User: The target is nitrate reductase from Hyphomicrobiales.

Target sequence: MSGFFNPFAPKARGAGDSSTRIKHWVRKYLPLPDDVVVSVNQISCREAGCPDIETVIGIFRPGEPVQKLRLFRPITDVTEGDVEEASRSALIRRPADPQ

Starting nanobody, numbered sequentially: EVQLQASGGGLVQAGGSLRLSCAASGSTLSLTPTAWYRQSPGKERELVAKSWKDSTSYADSVKGRFTISNDAAKNTVDLQMNSLKPEDTAVYYCNAILAVTLSDDDDDDDVWGQGTQVTVSS

Predicted complex (target, then binder):
Amino acid sequence: MSGFFNPFAPKARGAGDSSTRIKHWVRKYLPLPDDVVVSVNQISCREAGCPDIETVIGIFRPGEPVQKLRLFRPITDVTEGDVEEASRSALIRRPADPQ
Amino acid sequence: EVQLQASGGGLVQAGGSLRLSCAASGSTLSLTPTAWYRQSPGKERELVAKSWKDSTSYADSVKGRFTISNDAAKNTVDLQMNSLKPEDTAVYYCNAILAVTLSDDDDDDDVWGQGTQVTVSS
Repeated sequence: MSGFFNPFAPKARGAGDSSTRIKHWVRKYLPLPDDVVVSVNQISCREAGCPDIETVIGIFRPGEPVQKLRLFRPITDVTEGDVEEASRSALIRRPADPQ
Repeated sequence: EVQLQASGGGLVQAGGSLRLSCAASGSTLSLTPTAWYRQSPGKERELVAKSWKDSTSYADSVKGRFTISNDAAKNTVDLQMNSLKPEDTAVYYCNAILAVTLSDDDDDDDVWGQGTQVTVSS
């Protein structure tokens, strides 16, 4: 991280590999058309009841507000089970917005 | 819309026990960090207990006396308060961090229940 090479370190930042896995899991559990963009970012959570780190999945459906799924753990610790549970919650809480 | 409803407050003698309960609608509490706070008149609201998965944390003043727990079947977060002291007298508030939000929502990333009064007489 600080610029020195360590051959035993995870691949650079690890977040890139985790991001790809998480995007794959999101599309596995949420039926999303190809024109929907999925983003995955790790951010700080400063709220007193929150862990220090969270992973935010953004779902960018054309013409709709961004739907955010919050996983309250570092991106490298996110599991497939975490994404499956969050995806189910997103379906249940989806706004009633018939097309 | 997510709503929290806190209950279980009341008047109790020092050394007694109370169980507070916070029920949620519109959100699944087991998927989000939850917490109990309290506020005495003229003082700042303080964190009493928080819970996320297997991790719990307590204010030093309540450690060993209070227990936070989630009941997934009832969709509640509860606070068991034992060995109550007069200094525990406060309005108690529950809080849950929202796990699924929309970017055009005016609301914050969390939601608060109405307070429930706990009064501990000496």

Model: All structures and binding outcomes here are computed predictions, not measurements.

User: How does S27L+V100N+L102E change binding? In the binder, CDR1's Ser27 has no steady contact, while CDR3's Val100 lies against target Gln67, Leu69, Ser89, Ala90 and Arg93, and Leu102 against Gln67 and Pro95.

Model: It erodes predicted binding, and no reliable pose emerges. Making two greasy contact residues polar may be the cost. The start remains the working design.

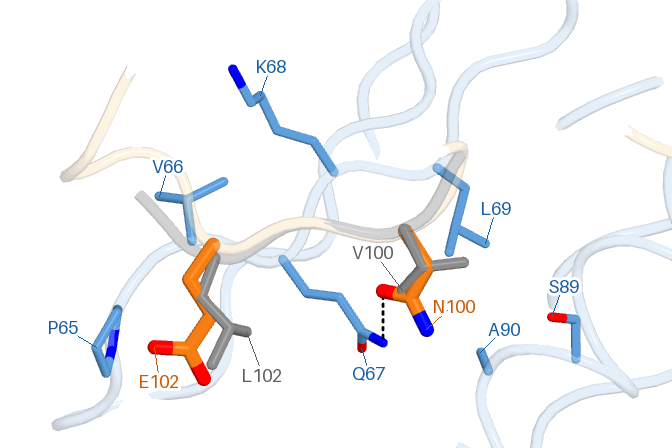
V100N and L102E near target Gln67 and Leu69, with old side chains gray, new ones orange and target residues blue. Each close-up shows one of several predicted models, with close polar atoms joined by dashes; the text follows the consensus of the predictions, so the two can differ.

User: Where does K53R+D104M stand? Binder Lys53, in CDR2, pairs with target Asp82 near Arg73; CDR3's Asp104 touches target Pro65.

Model: Behind the working design in predicted binding. Its placement is uncertain, so contacts cannot explain why.

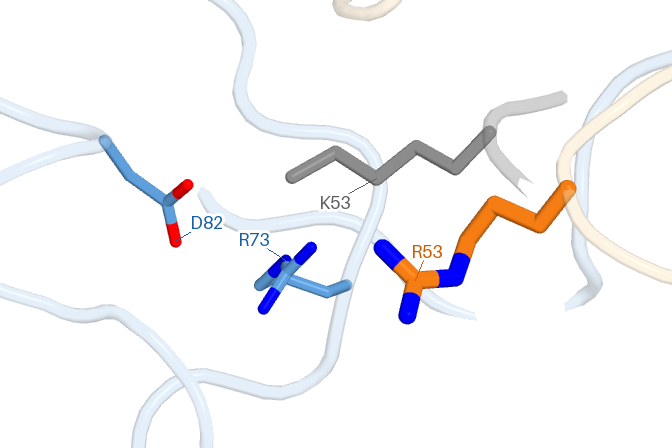
K53R beside target Arg73 and Asp82.

User: True or false: P33L+T101S+L102W binds less tightly. Binder Pro33 touches target Cys50, Pro51 and Phe72, Thr101 bonds backbone to backbone with target Lys68, and Leu102 meets Gln67 and Pro95.

Model: False; it is predicted to bind far more tightly and becomes the working design. Leu33 touches target Phe72, Ser101 keeps the backbone bond, and Trp102 covers target Pro65, Gln67 and Arg93. Binder Lys53 also gains a salt bridge to Glu85. The broad indole plausibly buries more surface, though the mutations share the credit.

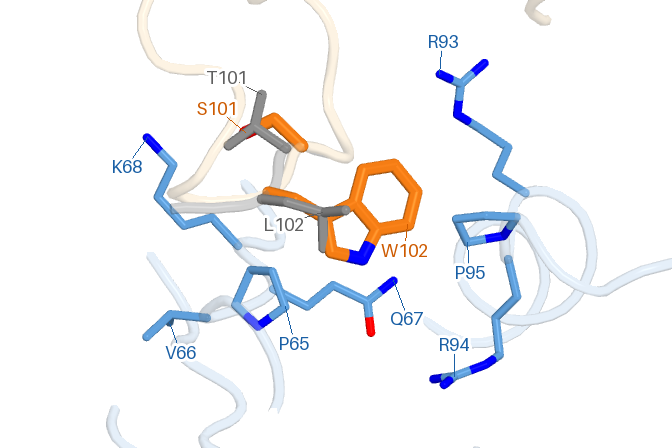
L102W and T101S near target Pro65, Gln67, Lys68 and Arg93.

User: Is W52D+D109W a better binder? The binder's Trp52 rests on target Leu71, Phe72 and Arg73, and its Asp109 forms salt bridges with Lys68 and Arg70.

Model: No, it is predicted to be much poorer, with no dependable pose. Removing both aromatic packing and charge pairing is a likely cause.

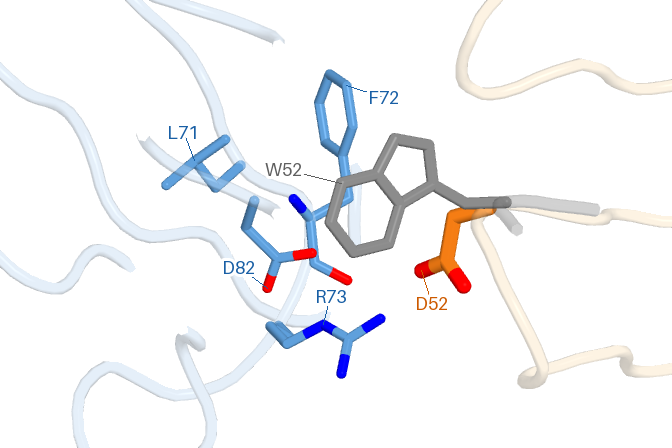
W52D laid onto the earlier design's pose, near target Leu71, Phe72 and Arg73.

User: What does W52I+S103V do? Binder Trp52 has that same patch, and Ser103 hydrogen-bonds to target Val66's backbone through both backbone and side chain.

Model: It sharply erodes predicted binding and leaves the pose unresolved. Isoleucine may be a poor substitute for a flat ring, and valine lacks serine's hydroxyl.

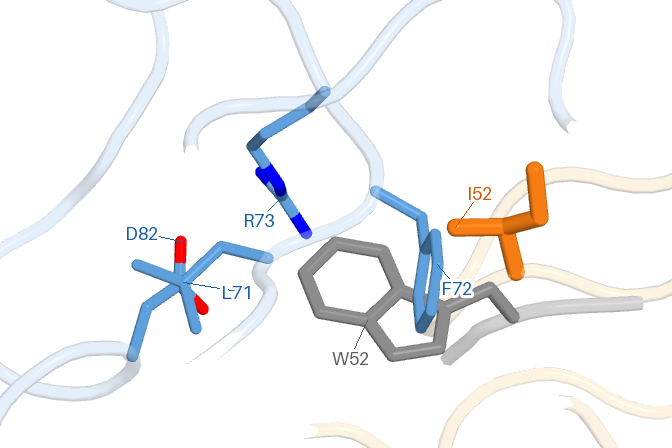
W52I laid onto the earlier design's pose, near target Leu71, Phe72 and Arg73.

User: Where does L33P+W102L stand? Binder Leu33 touches target Phe72, and Trp102 covers Pro65, Gln67 and Arg93.

Model: Far behind in predicted binding, without a trustworthy pose. This is the start with only T101S, so the earlier gain apparently needs Leu33, Trp102 or both.

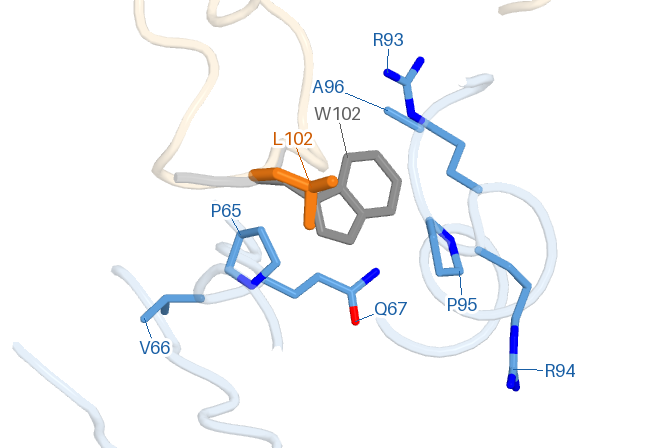
W102L near target Pro65, Gln67 and Arg93.

User: True or false: K50R+S103K+D109I binds less tightly. Binder Lys50 pairs with target Asp52, Ser103 bonds to Val66, and Asp109 pairs with Lys68 and Arg70.

Model: True, according to the prediction. Arg50 bonds to the backbone of target Gly49 and Cys50, but Lys103 and Ile109 only graze the target. The lost salt bridges and Val66 bonds probably outweigh that addition.

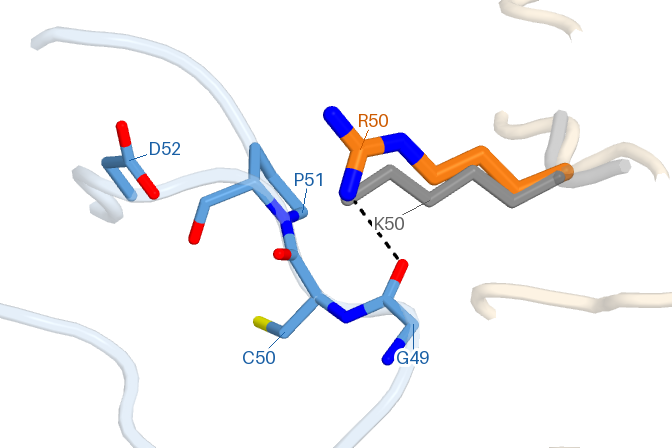
K50R beside target Gly49, Cys50, Pro51 and Asp52.

User: Is W52Y+D110N a better binder? Binder Trp52 lies on target Leu71, Phe72 and Arg73; CDR3's Asp110 has no steady contact.

Model: Yes, it is predicted to be better and becomes the working design. Tyr52 packs against target Phe72 and hydrogen-bonds to its backbone, while Asn110 bonds to target Glu47. Tyrosine offers a ring plus a hydroxyl, and asparagine removes a negative charge near glutamate; either could help.

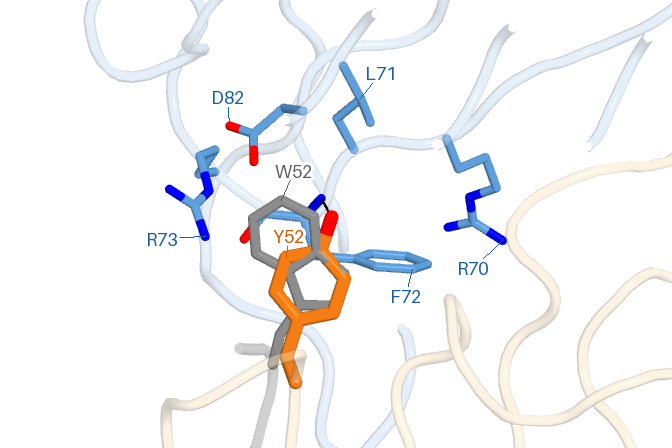
W52Y beside target Leu71, Phe72 and Arg73.

User: How does L31F+S103M+D109N change binding? Binder Leu31 touches target Glu85, Ser103 bonds to Val66, and Asp109 pairs with Lys68 and Arg70, near Glu47.

Model: It greatly erodes predicted binding. Phe31 reaches target Glu85 and Ser89, but Met103 loses the side-chain bond to Val66, and Asn109 merely brushes Arg70. Asparagine has nearly aspartate's shape, so the missing charge is a suspect.

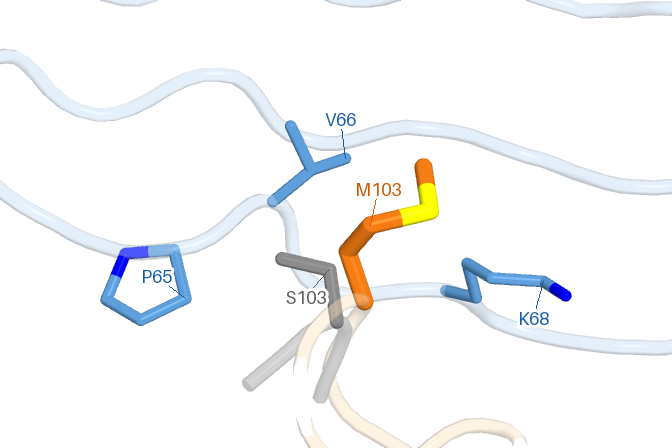
S103M near target Pro65, Val66 and Lys68.

User: Where does L31G+A99N+S101G stand? Binder Leu31 touches target Glu85, while Ala99 and Ser101 make backbone bonds with target Arg70 and Lys68, respectively.

Model: Ahead in predicted binding, so it becomes the working design. Both backbone bonds persist, and Asn99 adds a hydrogen bond to target Ser89. Binder Ser30 and the Gly31 backbone now bond to Glu85, perhaps because removing leucine lets CDR1 approach.

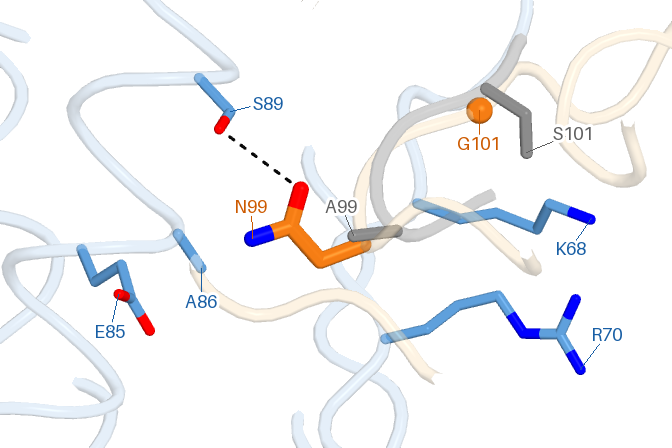
A99N and S101G near target Lys68, Arg70 and Ser89.

User: True or false: S55R+V100A binds less tightly. Binder Ser55, in CDR2, has no steady contact; Val100 touches target Gln67, Leu69 and Ser89.

Model: False; predicted binding is roughly equal, and the working design stays. Arg55 finds no lasting partner. Ala100 touches target Ser89 and Ala90 and bonds through its backbone to Arg93, possibly offsetting lost packing.

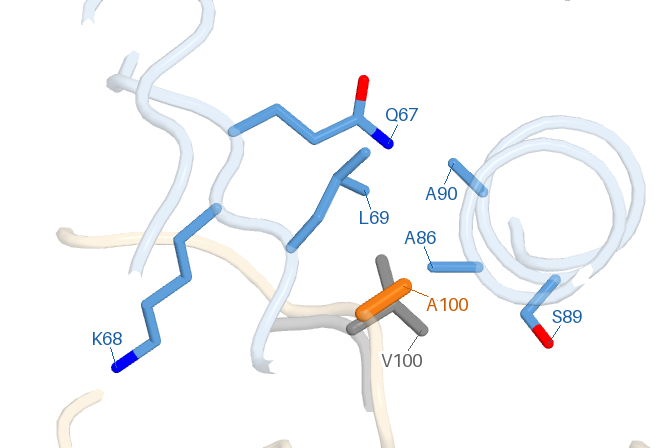
V100A near target Gln67, Leu69, Ser89 and Ala90.

User: Is T32S+V100A a better binder? Binder Thr32 has no steady contact, and Val100 sits as before.

Model: No, they are predicted to be on par, so neither mutation is kept. Ser32 also lacks a steady contact, and Ala100 repeats its interactions, suggesting that either small nonpolar residue fits there.

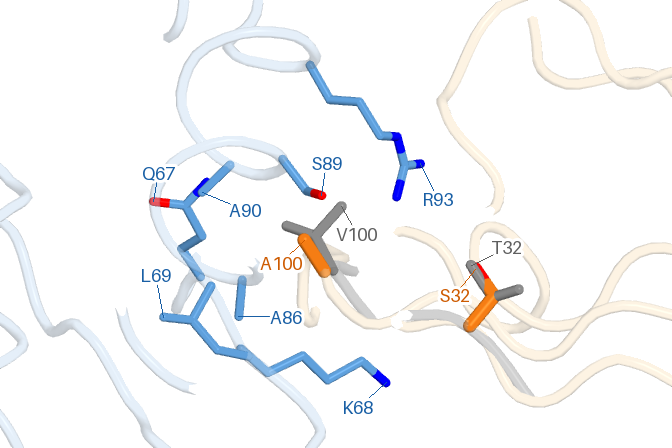
V100A and T32S, with target Leu69, Ser89, Ala90 and Arg93.

User: What does Y52F+W102I+S103T do? Binder Tyr52 bonds to target Phe72, Trp102 now spans Pro65, Val66, Gln67 and Arg94, and Ser103 bonds to Val66.

Model: It erodes predicted binding. Phe52 still packs but loses the hydrogen bond, Ile102 reaches only target Pro65 and Gln67, and Thr103 loses the side-chain bond to Val66 despite having a hydroxyl. Any of these could contribute.

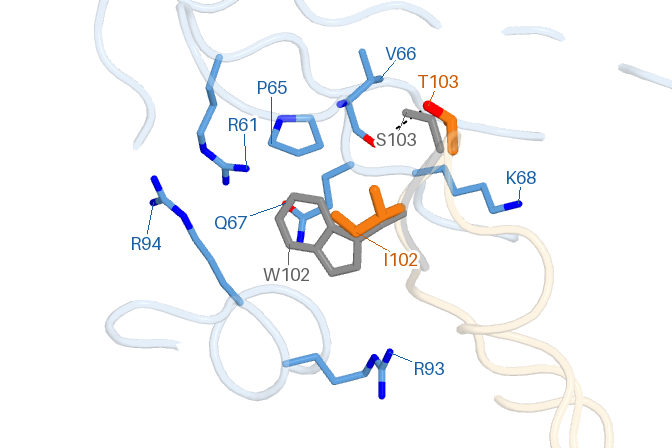
W102I and S103T near target Pro65, Val66, Gln67 and Lys68.

User: Where does K53R+W102Y stand? Binder Lys53 pairs with target Asp82 and Glu85, and Trp102 spans Pro65 to Gln67 and Arg94.

Model: Level in predicted binding, so it is not adopted. Arg53 keeps both salt bridges, though near target Arg73's like charge. Tyr102 packs against and hydrogen-bonds to Gln67 and Arg94. Keeping a positive charge and an aromatic ring seems sufficient here.

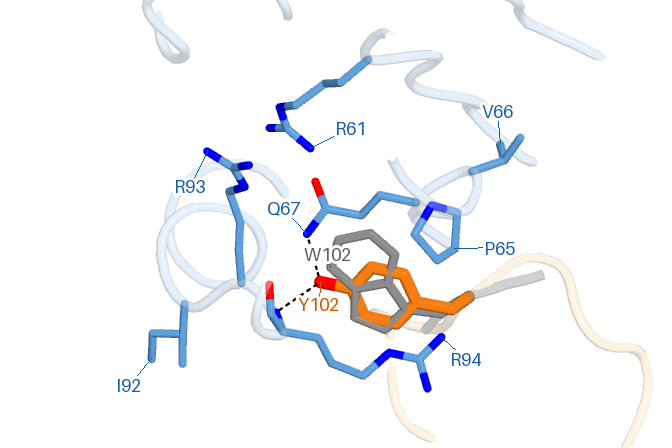
W102Y near target Gln67 and Arg94.

User: True or false: G101V+W102T+S103D binds less tightly. These binder residues run along target Pro65 to Lys68, with Trp102 also reaching Arg94.

Model: True, weaker binding is predicted. Val101 touches target Lys68 and Asp103 forms a salt bridge with it, but Thr102 contacts only Pro65. The new charge pair apparently cannot make up for lost ring packing and hydrogen bonds.

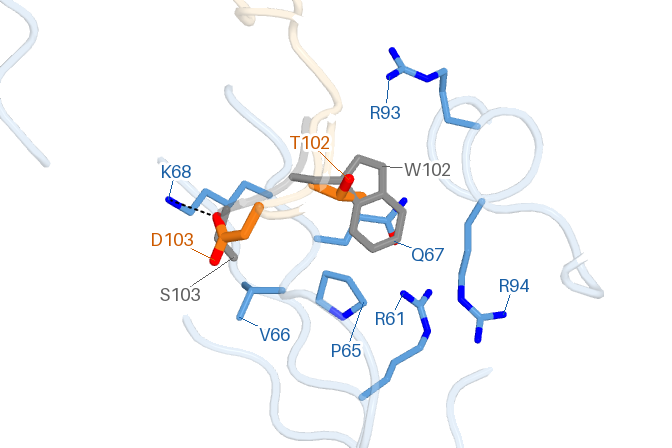
W102T and S103D near target Pro65, Val66 and Lys68.

User: Is N99G+W102L a better binder? Binder Asn99 bonds to target Arg70 and Ser89, and Trp102 spans Pro65 to Gln67 and Arg94.

Model: No, it is predicted to be poorer. Gly99 keeps the backbone bond but loses target Ser89, and Leu102 loses Val66 and Arg94. Both smaller residues probably leave useful surface unengaged.

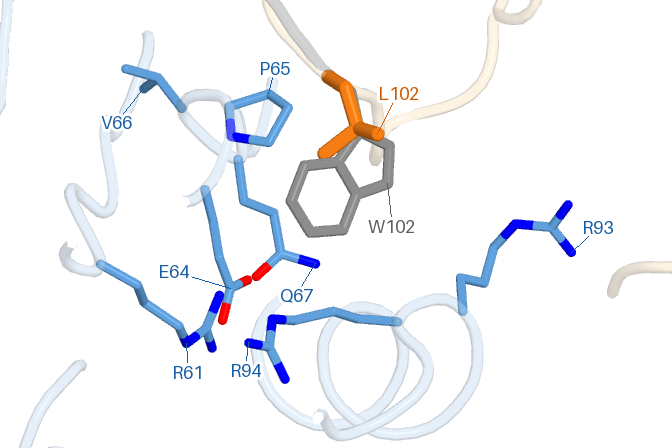
W102L near target Pro65, Val66, Gln67 and Arg94.

User: How does N99Y+S103E change binding? Binder Asn99 bonds to target Arg70 and Ser89, and Ser103 to Val66.

Model: It strongly erodes predicted binding. Tyr99 keeps its hydrogen bonds and adds packing against the target's helix at Glu85, Ala86 and Ser89, while Glu103 loses the side-chain bond to Val66. That loss or crowding by tyrosine may matter, but the contacts hardly explain so large a drop.

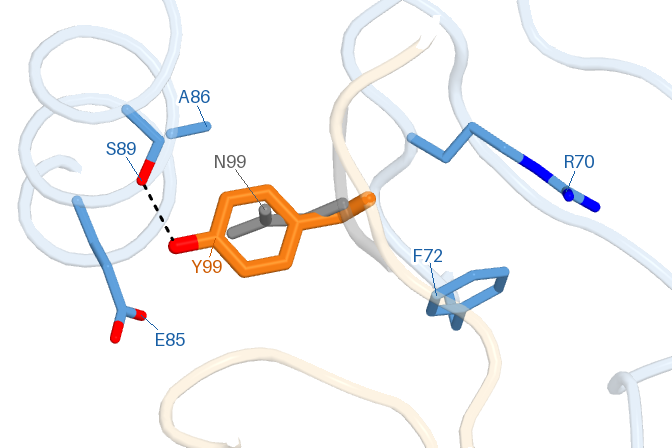
N99Y near target Arg70, Glu85, Ala86 and Ser89.

User: Where does N99P+G101S+W102L stand? Binder Asn99 bonds to target Arg70 and Ser89, Gly101 bonds to Lys68, and Trp102 spans Pro65 to Gln67 and Arg94.

Model: Behind in predicted binding. The backbone bonds survive, but Pro99 loses target Ser89 and Leu102 touches just Gln67 and Pro95. Backbone pairing alone seems unable to preserve the fit.

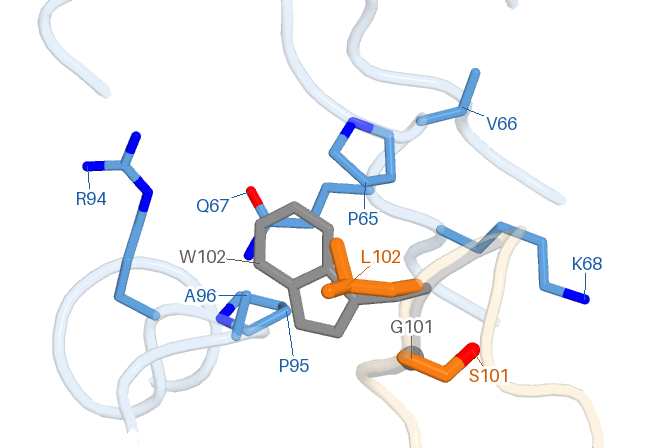
W102L and G101S near target Gln67, Lys68 and Pro95.

User: True or false: N99P+W102L binds less tightly. Binder Asn99 and Trp102 start with those same contacts.

Model: True, and the predicted drop is large. Pro99 again loses target Ser89, and Leu102 touches only Gln67. The milder losses with Gly99 or Ser101 hint that proline suits this loop poorly and that glycine at 101 is not always preferable.

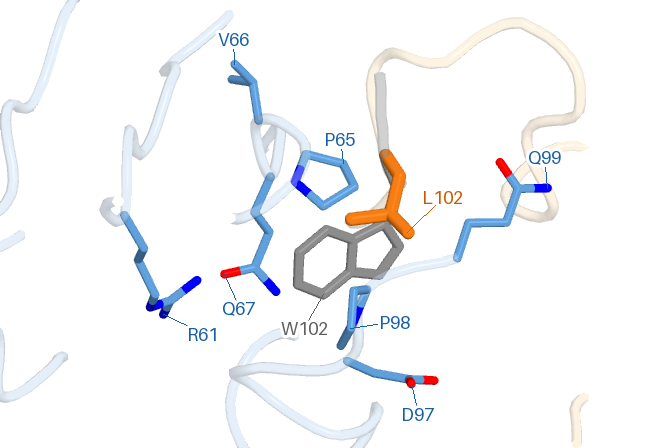
W102L near target Pro65, Val66 and Gln67.

User: Which design is best overall, and what does this target want?

Model: The best carries L31G+P33L+W52Y+A99N+T101G+L102W+D110N. It has a confidently modelled interface and is predicted to bind far better than the start.

Its sequence: EVQLQASGGGLVQAGGSLRLSCAASGSTLSGTLTAWYRQSPGKERELVAKSYKDSTSYADSVKGRFTISNDAAKNTVDLQMNSLKPEDTAVYYCNAILNVGWSDDDDDDNVWGQGTQVTVSS

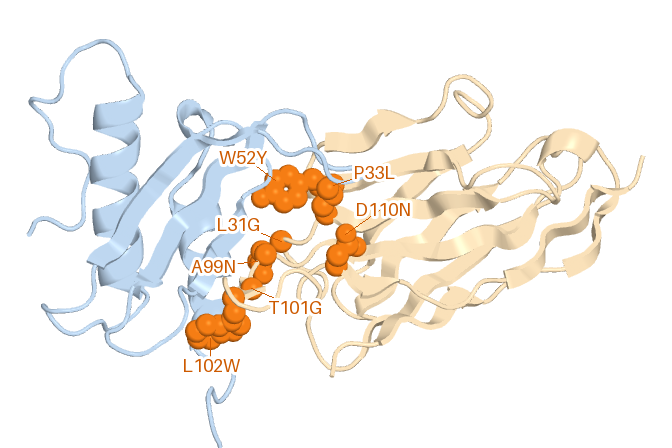
The whole final complex, with the target pale blue, the binder pale orange and side chains that differ from the start as orange spheres.

The predictions favor a CDR3 that pairs its backbone, at binder positions 99, 101 and 103, with target Arg70, Lys68 and Val66. Along it, they favor asparagine at 99 to reach Ser89, valine or alanine at 100, a small residue at 101, tryptophan or tyrosine at 102, and serine at 103. Binder Asp109 complements target Lys68 and Arg70, and Asn110 suits Glu47.

Elsewhere, they favor binder Leu33 and Tyr52 against target Phe72, Lys50 by Gly49, a positive residue at 53 facing Asp82 and Glu85, and glycine at 31 beside Glu85.

Because the mutations came in groups, individual effects remain inferences. Still, the predictions argue against giving up the ring at binder position 52 or 102, replacing Ser103, removing Asp109's charge, or placing proline or a bulky ring at 99.